Design review of a nanobody against a MarR-type helix-turn-helix protein

The starting design is a 120-residue nanobody (VHH), set against a helical surface of an HTH marR-type domain-containing protein from Actinoplanes.

Target sequence: MTAVRALVTEAVALRRTLSRRSGLTETELDALDHLVESPSTPSELARLLDVSTAASTGVVDRLERRGHVERRKHPTDRRRLEIHVTDHGRAELLRYLTPMLHALTELDQRMSPDERATVIRFLTGAQAAFRAVDGR

Starting design: QVQLQESGGGSVQAGGSLRLSCVASGSSVNFDYFDWYRQAPGKQRELVAGIFNNGNAEYGDFVKGRFTISRDNAKNTVYLQMDSLKPEDTAVYYCAAIDLLRIERGIQYWGHGTQVTVSS

This is the structural model for those sequences.
Amino acid sequence: MTAVRALVTEAVALRRTLSRRSGLTETELDALDHLVESPSTPSELARLLDVSTAASTGVVDRLERRGHVERRKHPTDRRRLEIHVTDHGRAELLRYLTPMLHALTELDQRMSPDERATVIRFLTGAQAAFRAVDGR
Amino acid sequence: QVQLQESGGGSVQAGGSLRLSCVASGSSVNFDYFDWYRQAPGKQRELVAGIFNNGNAEYGDFVKGRFTISRDNAKNTVYLQMDSLKPEDTAVYYCAAIDLLRIERGIQYWGHGTQVTVSS
Repeated sequence: MTAVRALVTEAVALRRTLSRRSGLTETELDALDHLVESPSTPSELARLLDVSTAASTGVVDRLERRGHVERRKHPTDRRRLEIHVTDHGRAELLRYLTPMLHALTELDQRMSPDERATVIRFLTGAQAAFRAVDGR
Repeated sequence: QVQLQESGGGSVQAGGSLRLSCVASGSSVNFDYFDWYRQAPGKQRELVAGIFNNGNAEYGDFVKGRFTISRDNAKNTVYLQMDSLKPEDTAVYYCAAIDLLRIERGIQYWGHGTQVTVSS
């Protein structure tokens, strides 16, 4: 239990570190997280971020000025725009994460197959335990 | 299904050069990041170089100035130019790729490796 709590604490701290080092607000990082997973219209992004349309537009404008996102025509409705993460935006997000990814790669290489299976079983159970707070 | 195929390994005398290639194929069109790792007998894998989709590159401390990583996004291929090779560079060289859409699943794709042997 102590190890799980410590890991969660570090994951939360990672968000703050990424914000500080990138110069992006946490809301801007949240926008990028959503957009990496799926391009969105401005109204969809406002809803995902739980902010006003005006606030969402401001976030997108700042990210666009930095070259992290761009507006493209919607694939099925030419009158609408979709917001996409650029190659630059993807590289900037990943640049701050690569030290962690390299450290995790080294950790994984030191594990036997049995140890890896045990860790996967535990982490899967921990995920289910966290979801239980919301009833699933 | 993602597959990585390394090529260009082989034997060379000290001071020589080799160029490694790694071609990525599968459902992903572009990978956000490629790495080269190497593993000498009895040693842990160590990072050699990495390259982002925009061409920015990073290098392990020991290879600065001798190796150059590059990529051709149109071919989904990453290269490692190795110059001024030393016997200490003898290792199996592995290509790895990361797709940012898969990072939350912990998916890093690996090639099977290509042997580089540098004789004195």

Residues are numbered sequentially along each chain, not by an antibody scheme. Nothing here is measured: the structures are predicted, and each change's effect is inferred from the modelled interface.

The binder's CDR1 and CDR2 lie along the target from D87 to H102, with binder D32 forming a salt bridge to target R90. CDR3 reaches target V36, E37, L97 and L101, while the framework meets target H102, T105, Q109 and R110.

The first round changes N to I at position 53, a CDR2 residue resting against target D87. With this change, affinity for the target will probably increase, and the variant becomes the working design. I53 still touches D87, and binder N54 now meets target D87 and A91, though binder L100 loses target V36 and R90. The branched side chain may seat CDR2 better against the helix.

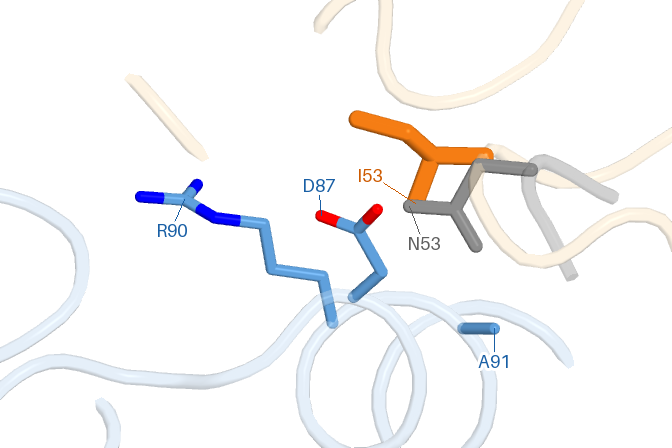
N to I at position 53 beside target D87, R90 and A91, with the old side chain gray, the new one orange and target residues blue. Throughout, dashed lines are the polar contacts of just the one model drawn; a bond that most other predictions lack is treated as absent in the text.

The second round pairs I back to N at position 53 with L to I at position 101. The old residues touch target D87 and, from CDR3, target V36 and R90, respectively. According to the prediction, this variant binds worse than the working design, so it is dropped. N53 hydrogen-bonds to the D87 backbone, but binder N54 loses D87, and I101 keeps only V36. Undoing the earlier gain could account for the loss, so I101 cannot be judged separately.

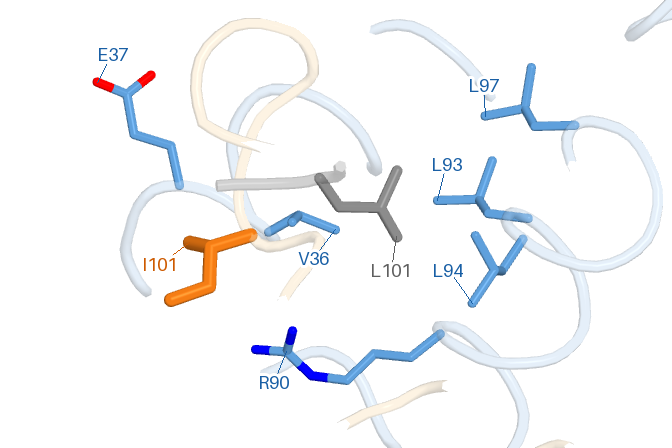
L to I at position 101, with target V36, E37, R90, L93, L94 and L97.

The third round tries E to F at position 104, where the CDR3 glutamate has no stable contact. My read is probably no real difference in affinity, and the working design stands. The ring finds target L97 while binder L101 loses target R90, so the two effects may cancel.

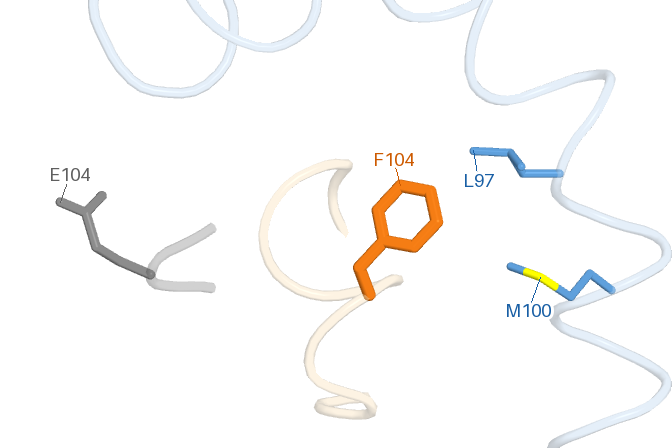
E to F at position 104 near target L97 and M100, with the old binder overlaid on the new pose.

The fourth round combines Y to F at position 33 with N to V at position 54. In CDR1, Y33 lies against target L94, T98 and L101 and hydrogen-bonds to H102, while N54 touches target D87 and A91. The computed call on binding is strongly unfavorable, and both changes are discarded. The model no longer places the binder reliably. Losing the tyrosine hydroxyl or putting a branched residue into the CDR2 turn could each be responsible.

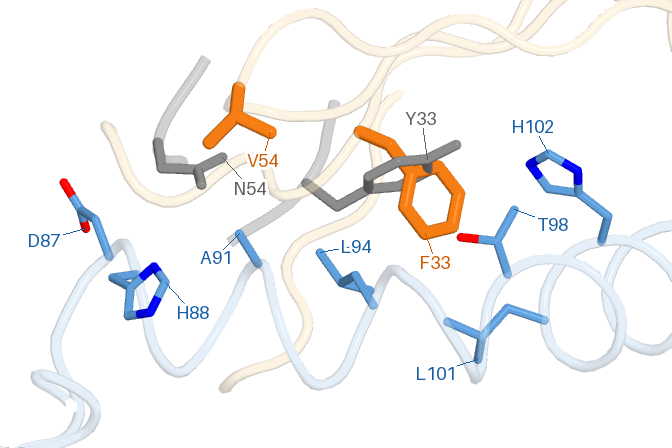
Y to F at position 33 and N to V at position 54, with target D87, H88, A91, L94, T98, L101 and H102.

The fifth round changes L to F at position 101, where the leucine touches target V36 and R90. There is reason to expect weaker binding, so the leucine stays. F101 has the same partners, and the contacts do not explain the loss.

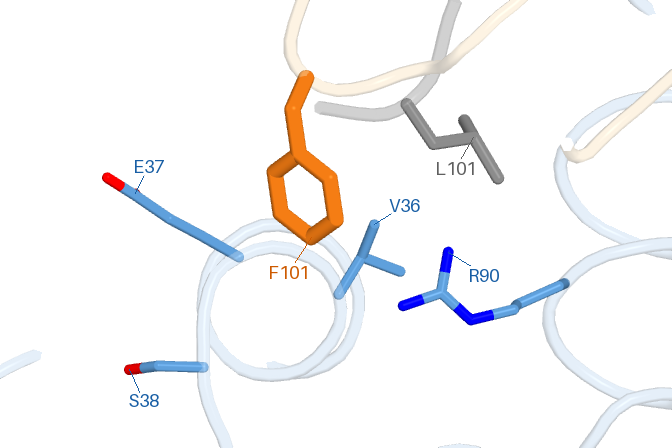
L to F at position 101 near target V36, E37, S38 and R90, with the old binder overlaid on the new pose.

The sixth round changes N to H at position 54, next to target D87 and A91. Predicted affinity falls sharply, and the change is set aside. No dependable placement of the binder emerges. Since this change is enough on its own, the site probably has little room for a ring, or the turn depends on asparagine-like geometry.

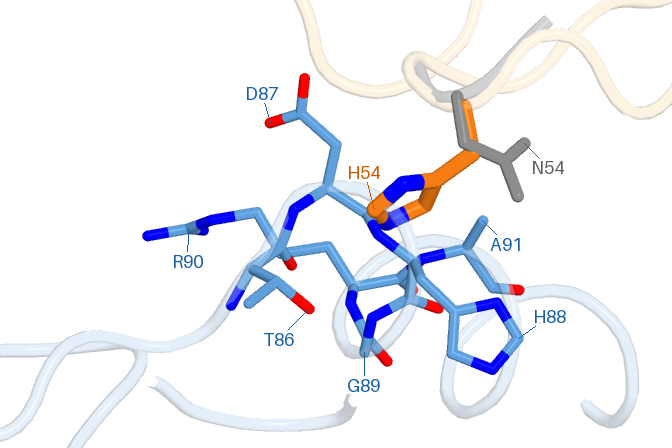
N to H at position 54, overlaid on the earlier design's pose, with target T86, D87, H88, G89, R90 and A91.

The seventh round joins L to M at position 100 with E to F at position 104. Binder L100 currently touches target L94 and L101, and E104 has no lasting partner. The prediction has this variant binding better than the working design, and both changes carry forward. Binder M100 reaches target V36, R90 and L94, and its backbone hydrogen-bonds to R90. F104 lies among target L14, R15, L18 and L97, and binder R102 gains a salt bridge to target D33. F104 alone was neutral, so the flexible methionine may let CDR3 settle where the ring can reach those leucines. Methionine alone is untested.

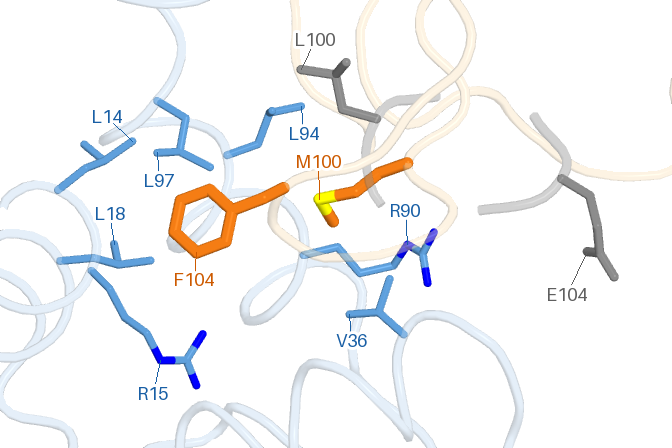
L to M at position 100 and E to F at position 104, with target L14, R15, L18, V36, R90, L94 and L97.

The eighth round changes G to L at position 106, a CDR3 glycine with no consistent target contact. I read this as a probable gain in affinity, and it joins the working design. L106 rests on target L94. Binder R102 adds a hydrogen bond to the target D33 backbone, while binder L101 loses a backbone hydrogen bond to target E37. Leucine likely covers more greasy surface, and replacing glycine may also steady the loop.

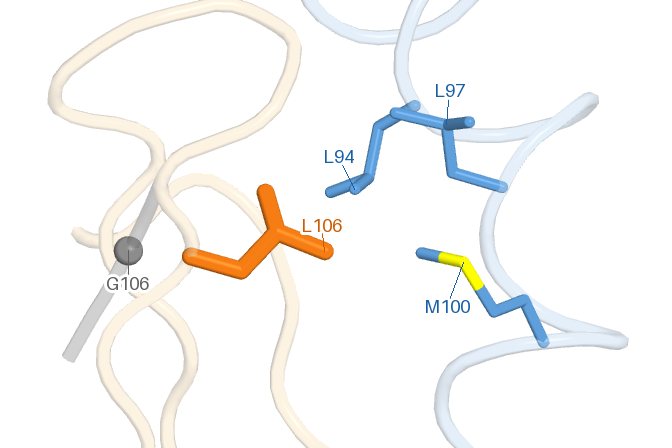
G to L at position 106, with target L94, L97 and M100.

The ninth round makes N to D at position 54 and I to L at position 103. N54 touches target D87 and A91, while I103 in CDR3 meets target L32, D33 and L93, with a backbone hydrogen bond to D33. The predicted effect on binding is neutral, and neither change is kept. D54 retains both partners, and L103 trades L32 for target L18 and L29. Aspartate is nearly the shape of asparagine, which may be why it is tolerated even beside an acidic residue.

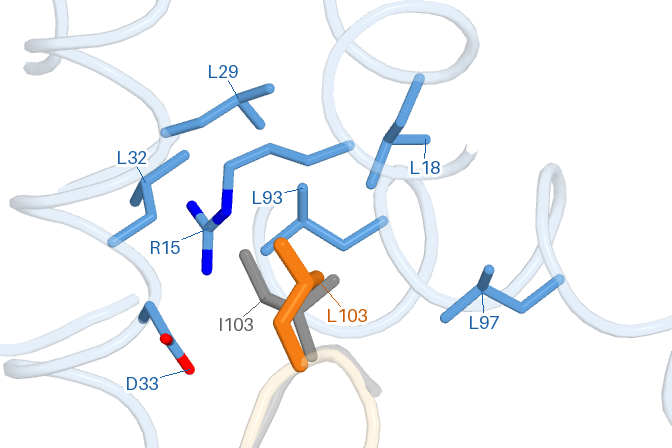
I to L at position 103, with target R15, L18, L29, L32, D33, L93 and L97.

The tenth round changes D to Q at position 35, a CDR1 residue that only grazes target H102. Binding is expected to be neither stronger nor weaker, so D35 remains. Q35 brushes target L101 and H102. Binder Y33 loses its hydrogen bond to H102, and binder R45 gains one through its backbone to target Q109, possibly an even trade.

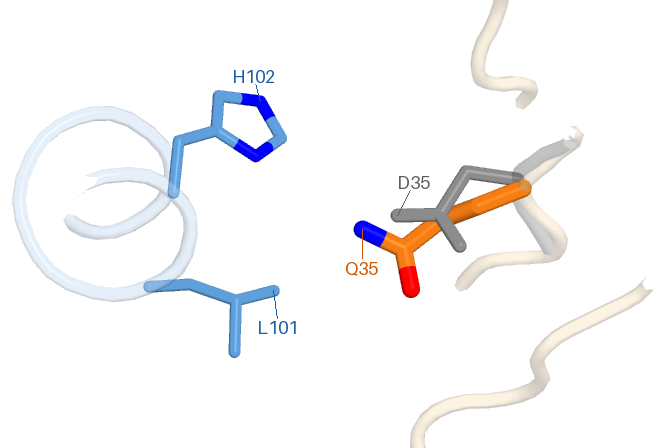
D to Q at position 35, with target L101 and H102.

The eleventh round pairs D to N at position 32 with F to I at position 104. D32 holds the salt bridge to target R90, and F104 contacts target L14, R15, L18 and L97. With these changes, affinity will probably decrease, and they are left behind. N32 only skims R90 and L94, I104 misses L97, and binder M100 loses its backbone hydrogen bond to R90. The missing charge, the smaller side chain or both could be the cause.

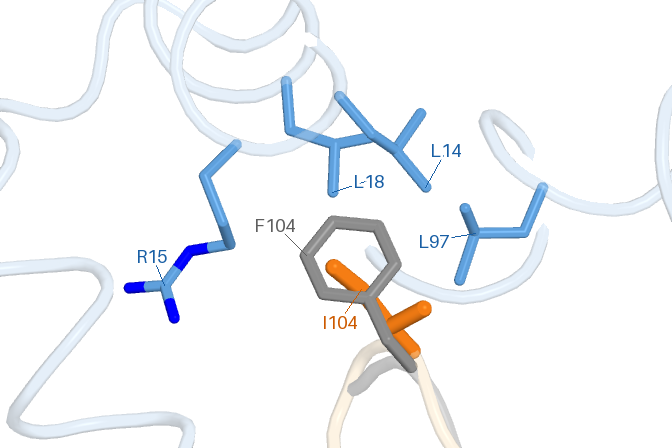
F to I at position 104, with target L14, R15, L18 and L97.

The twelfth round changes Q to L at position 108, where the CDR3 glutamine hydrogen-bonds to target T105. According to the prediction, the variant binds much like the working design, which is retained. L108 makes only glancing contact with T105, and binder D35 picks up a hydrogen bond to target H102. The T105 bond appears dispensable.

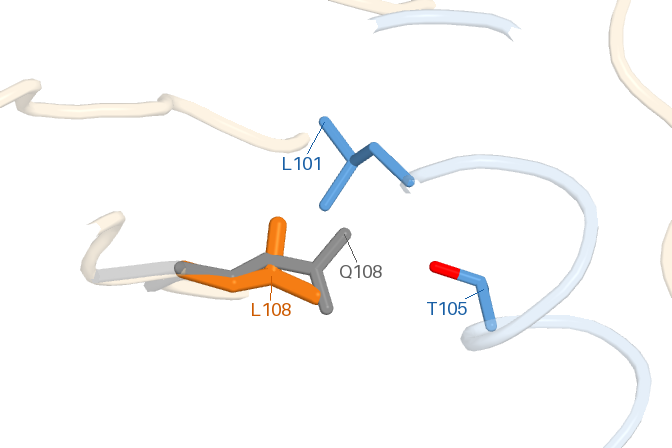
Q to L at position 108, with target L101 and T105.

The thirteenth round tries I to L at position 103 alone, replacing the residue against target L32, D33 and L93. My read is that affinity probably stays put, and isoleucine is kept. Leucine again swaps L32 for L18 and L29 and preserves the backbone hydrogen bond, so this hydrophobic patch seems to accept either shape.

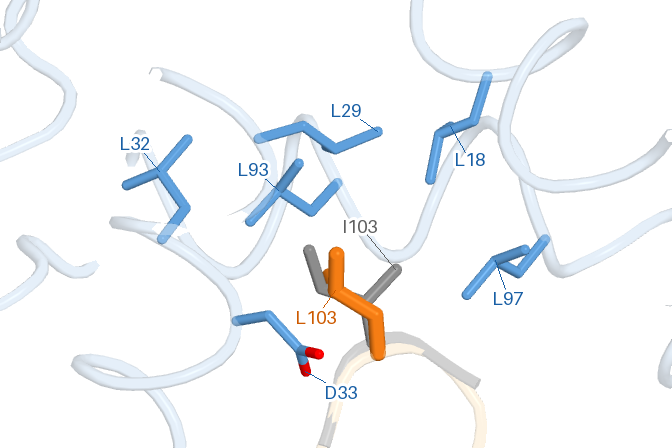
I to L at position 103, with target L18, L29, L32, D33, L93 and L97.

The fourteenth round changes D to S at position 35, at the fringe of target H102. The computed call is neutral, leaving the working design as it is. S35 has no persistent contact. With glutamine also neutral, this side chain likely contributes little.

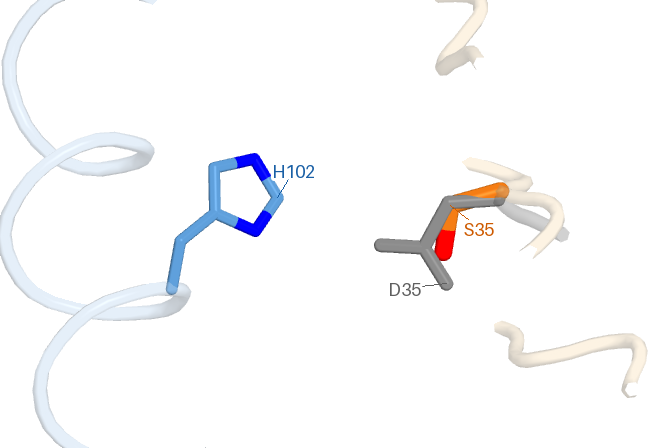
D to S at position 35, with target H102.

The fifteenth round combines D to K at position 32 with F to L at position 52. D32 pairs with target R90, and F52 in CDR2 spans target A91, L94, R95 and T98. There is reason to expect much weaker binding, and neither change carries forward. The binder shifts, neither new residue holds a contact, and binder Y33, Q44 and R45 lose target L94, R110 and Q109, respectively. Lysine may repel R90 and leucine may cover too little of the helix, but their effects cannot be separated.

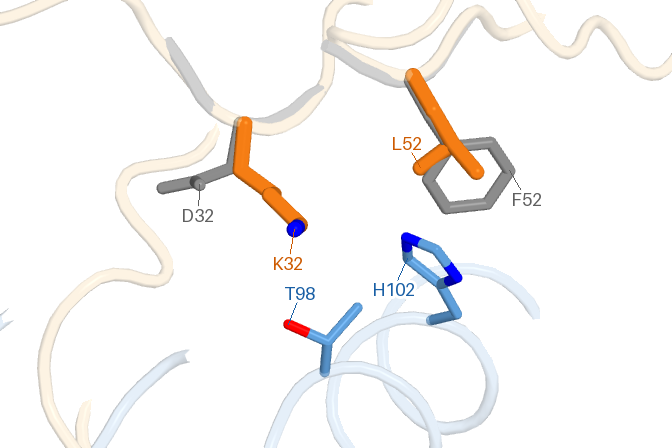
D to K at position 32 and F to L at position 52 near target T98 and H102, with the old binder overlaid on the new pose.

The sixteenth round changes I to F at position 53, against target D87. Affinity will probably decrease, so I53 stays. The ring still touches D87, and the contacts offer no explanation. With asparagine also behind isoleucine, a compact hydrophobic side chain may fit best.

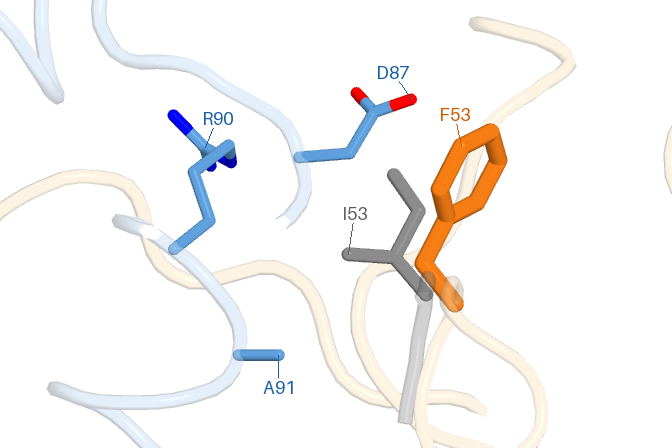
I to F at position 53, with target D87, R90 and A91.

The best design overall comes from the eighth round and carries I53, M100, F104 and L106. It is predicted to bind far better than the start, with a confidently modelled interface.

Final design: QVQLQESGGGSVQAGGSLRLSCVASGSSVNFDYFDWYRQAPGKQRELVAGIFINGNAEYGDFVKGRFTISRDNAKNTVYLQMDSLKPEDTAVYYCAAIDMLRIFRLIQYWGHGTQVTVSS

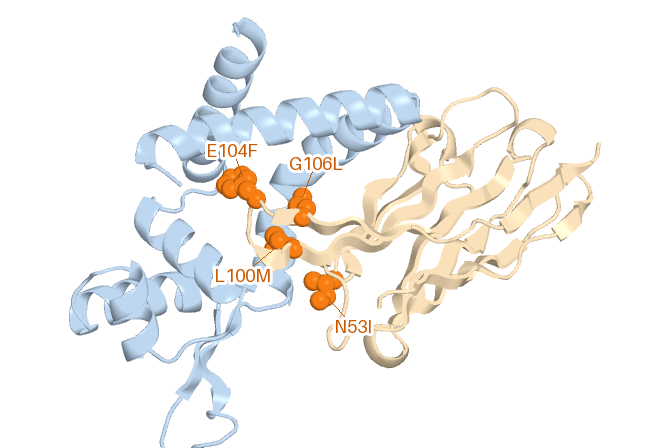
The whole final complex, with the target pale blue, the binder pale orange and side chains that differ from the start as orange spheres.

Against this target, the predictions favor hydrophobic coverage from CDR3: binder M100 across target V36, R90, L93 and L94, together with binder F104 against target L14, R15, L18 and L97, and binder L106 on target L94. They favor isoleucine at binder position 53, leucine over phenylalanine at 101, and either isoleucine or leucine at 103. Binder R102 complements the acidic target D33 and E37, though it was never varied. Binder D32 opposite target R90, and the aromatic Y33 and F52 along the helix, look worth keeping, with the caveat that each was replaced only alongside another change. Binder position 54 appears to need asparagine or the similarly shaped aspartate, while 35 and 108 tolerate the substitutions tried. The predictions argue against rings at binder positions 53, 54 and 101 and, less certainly, against removing or reversing the negative charge facing target R90.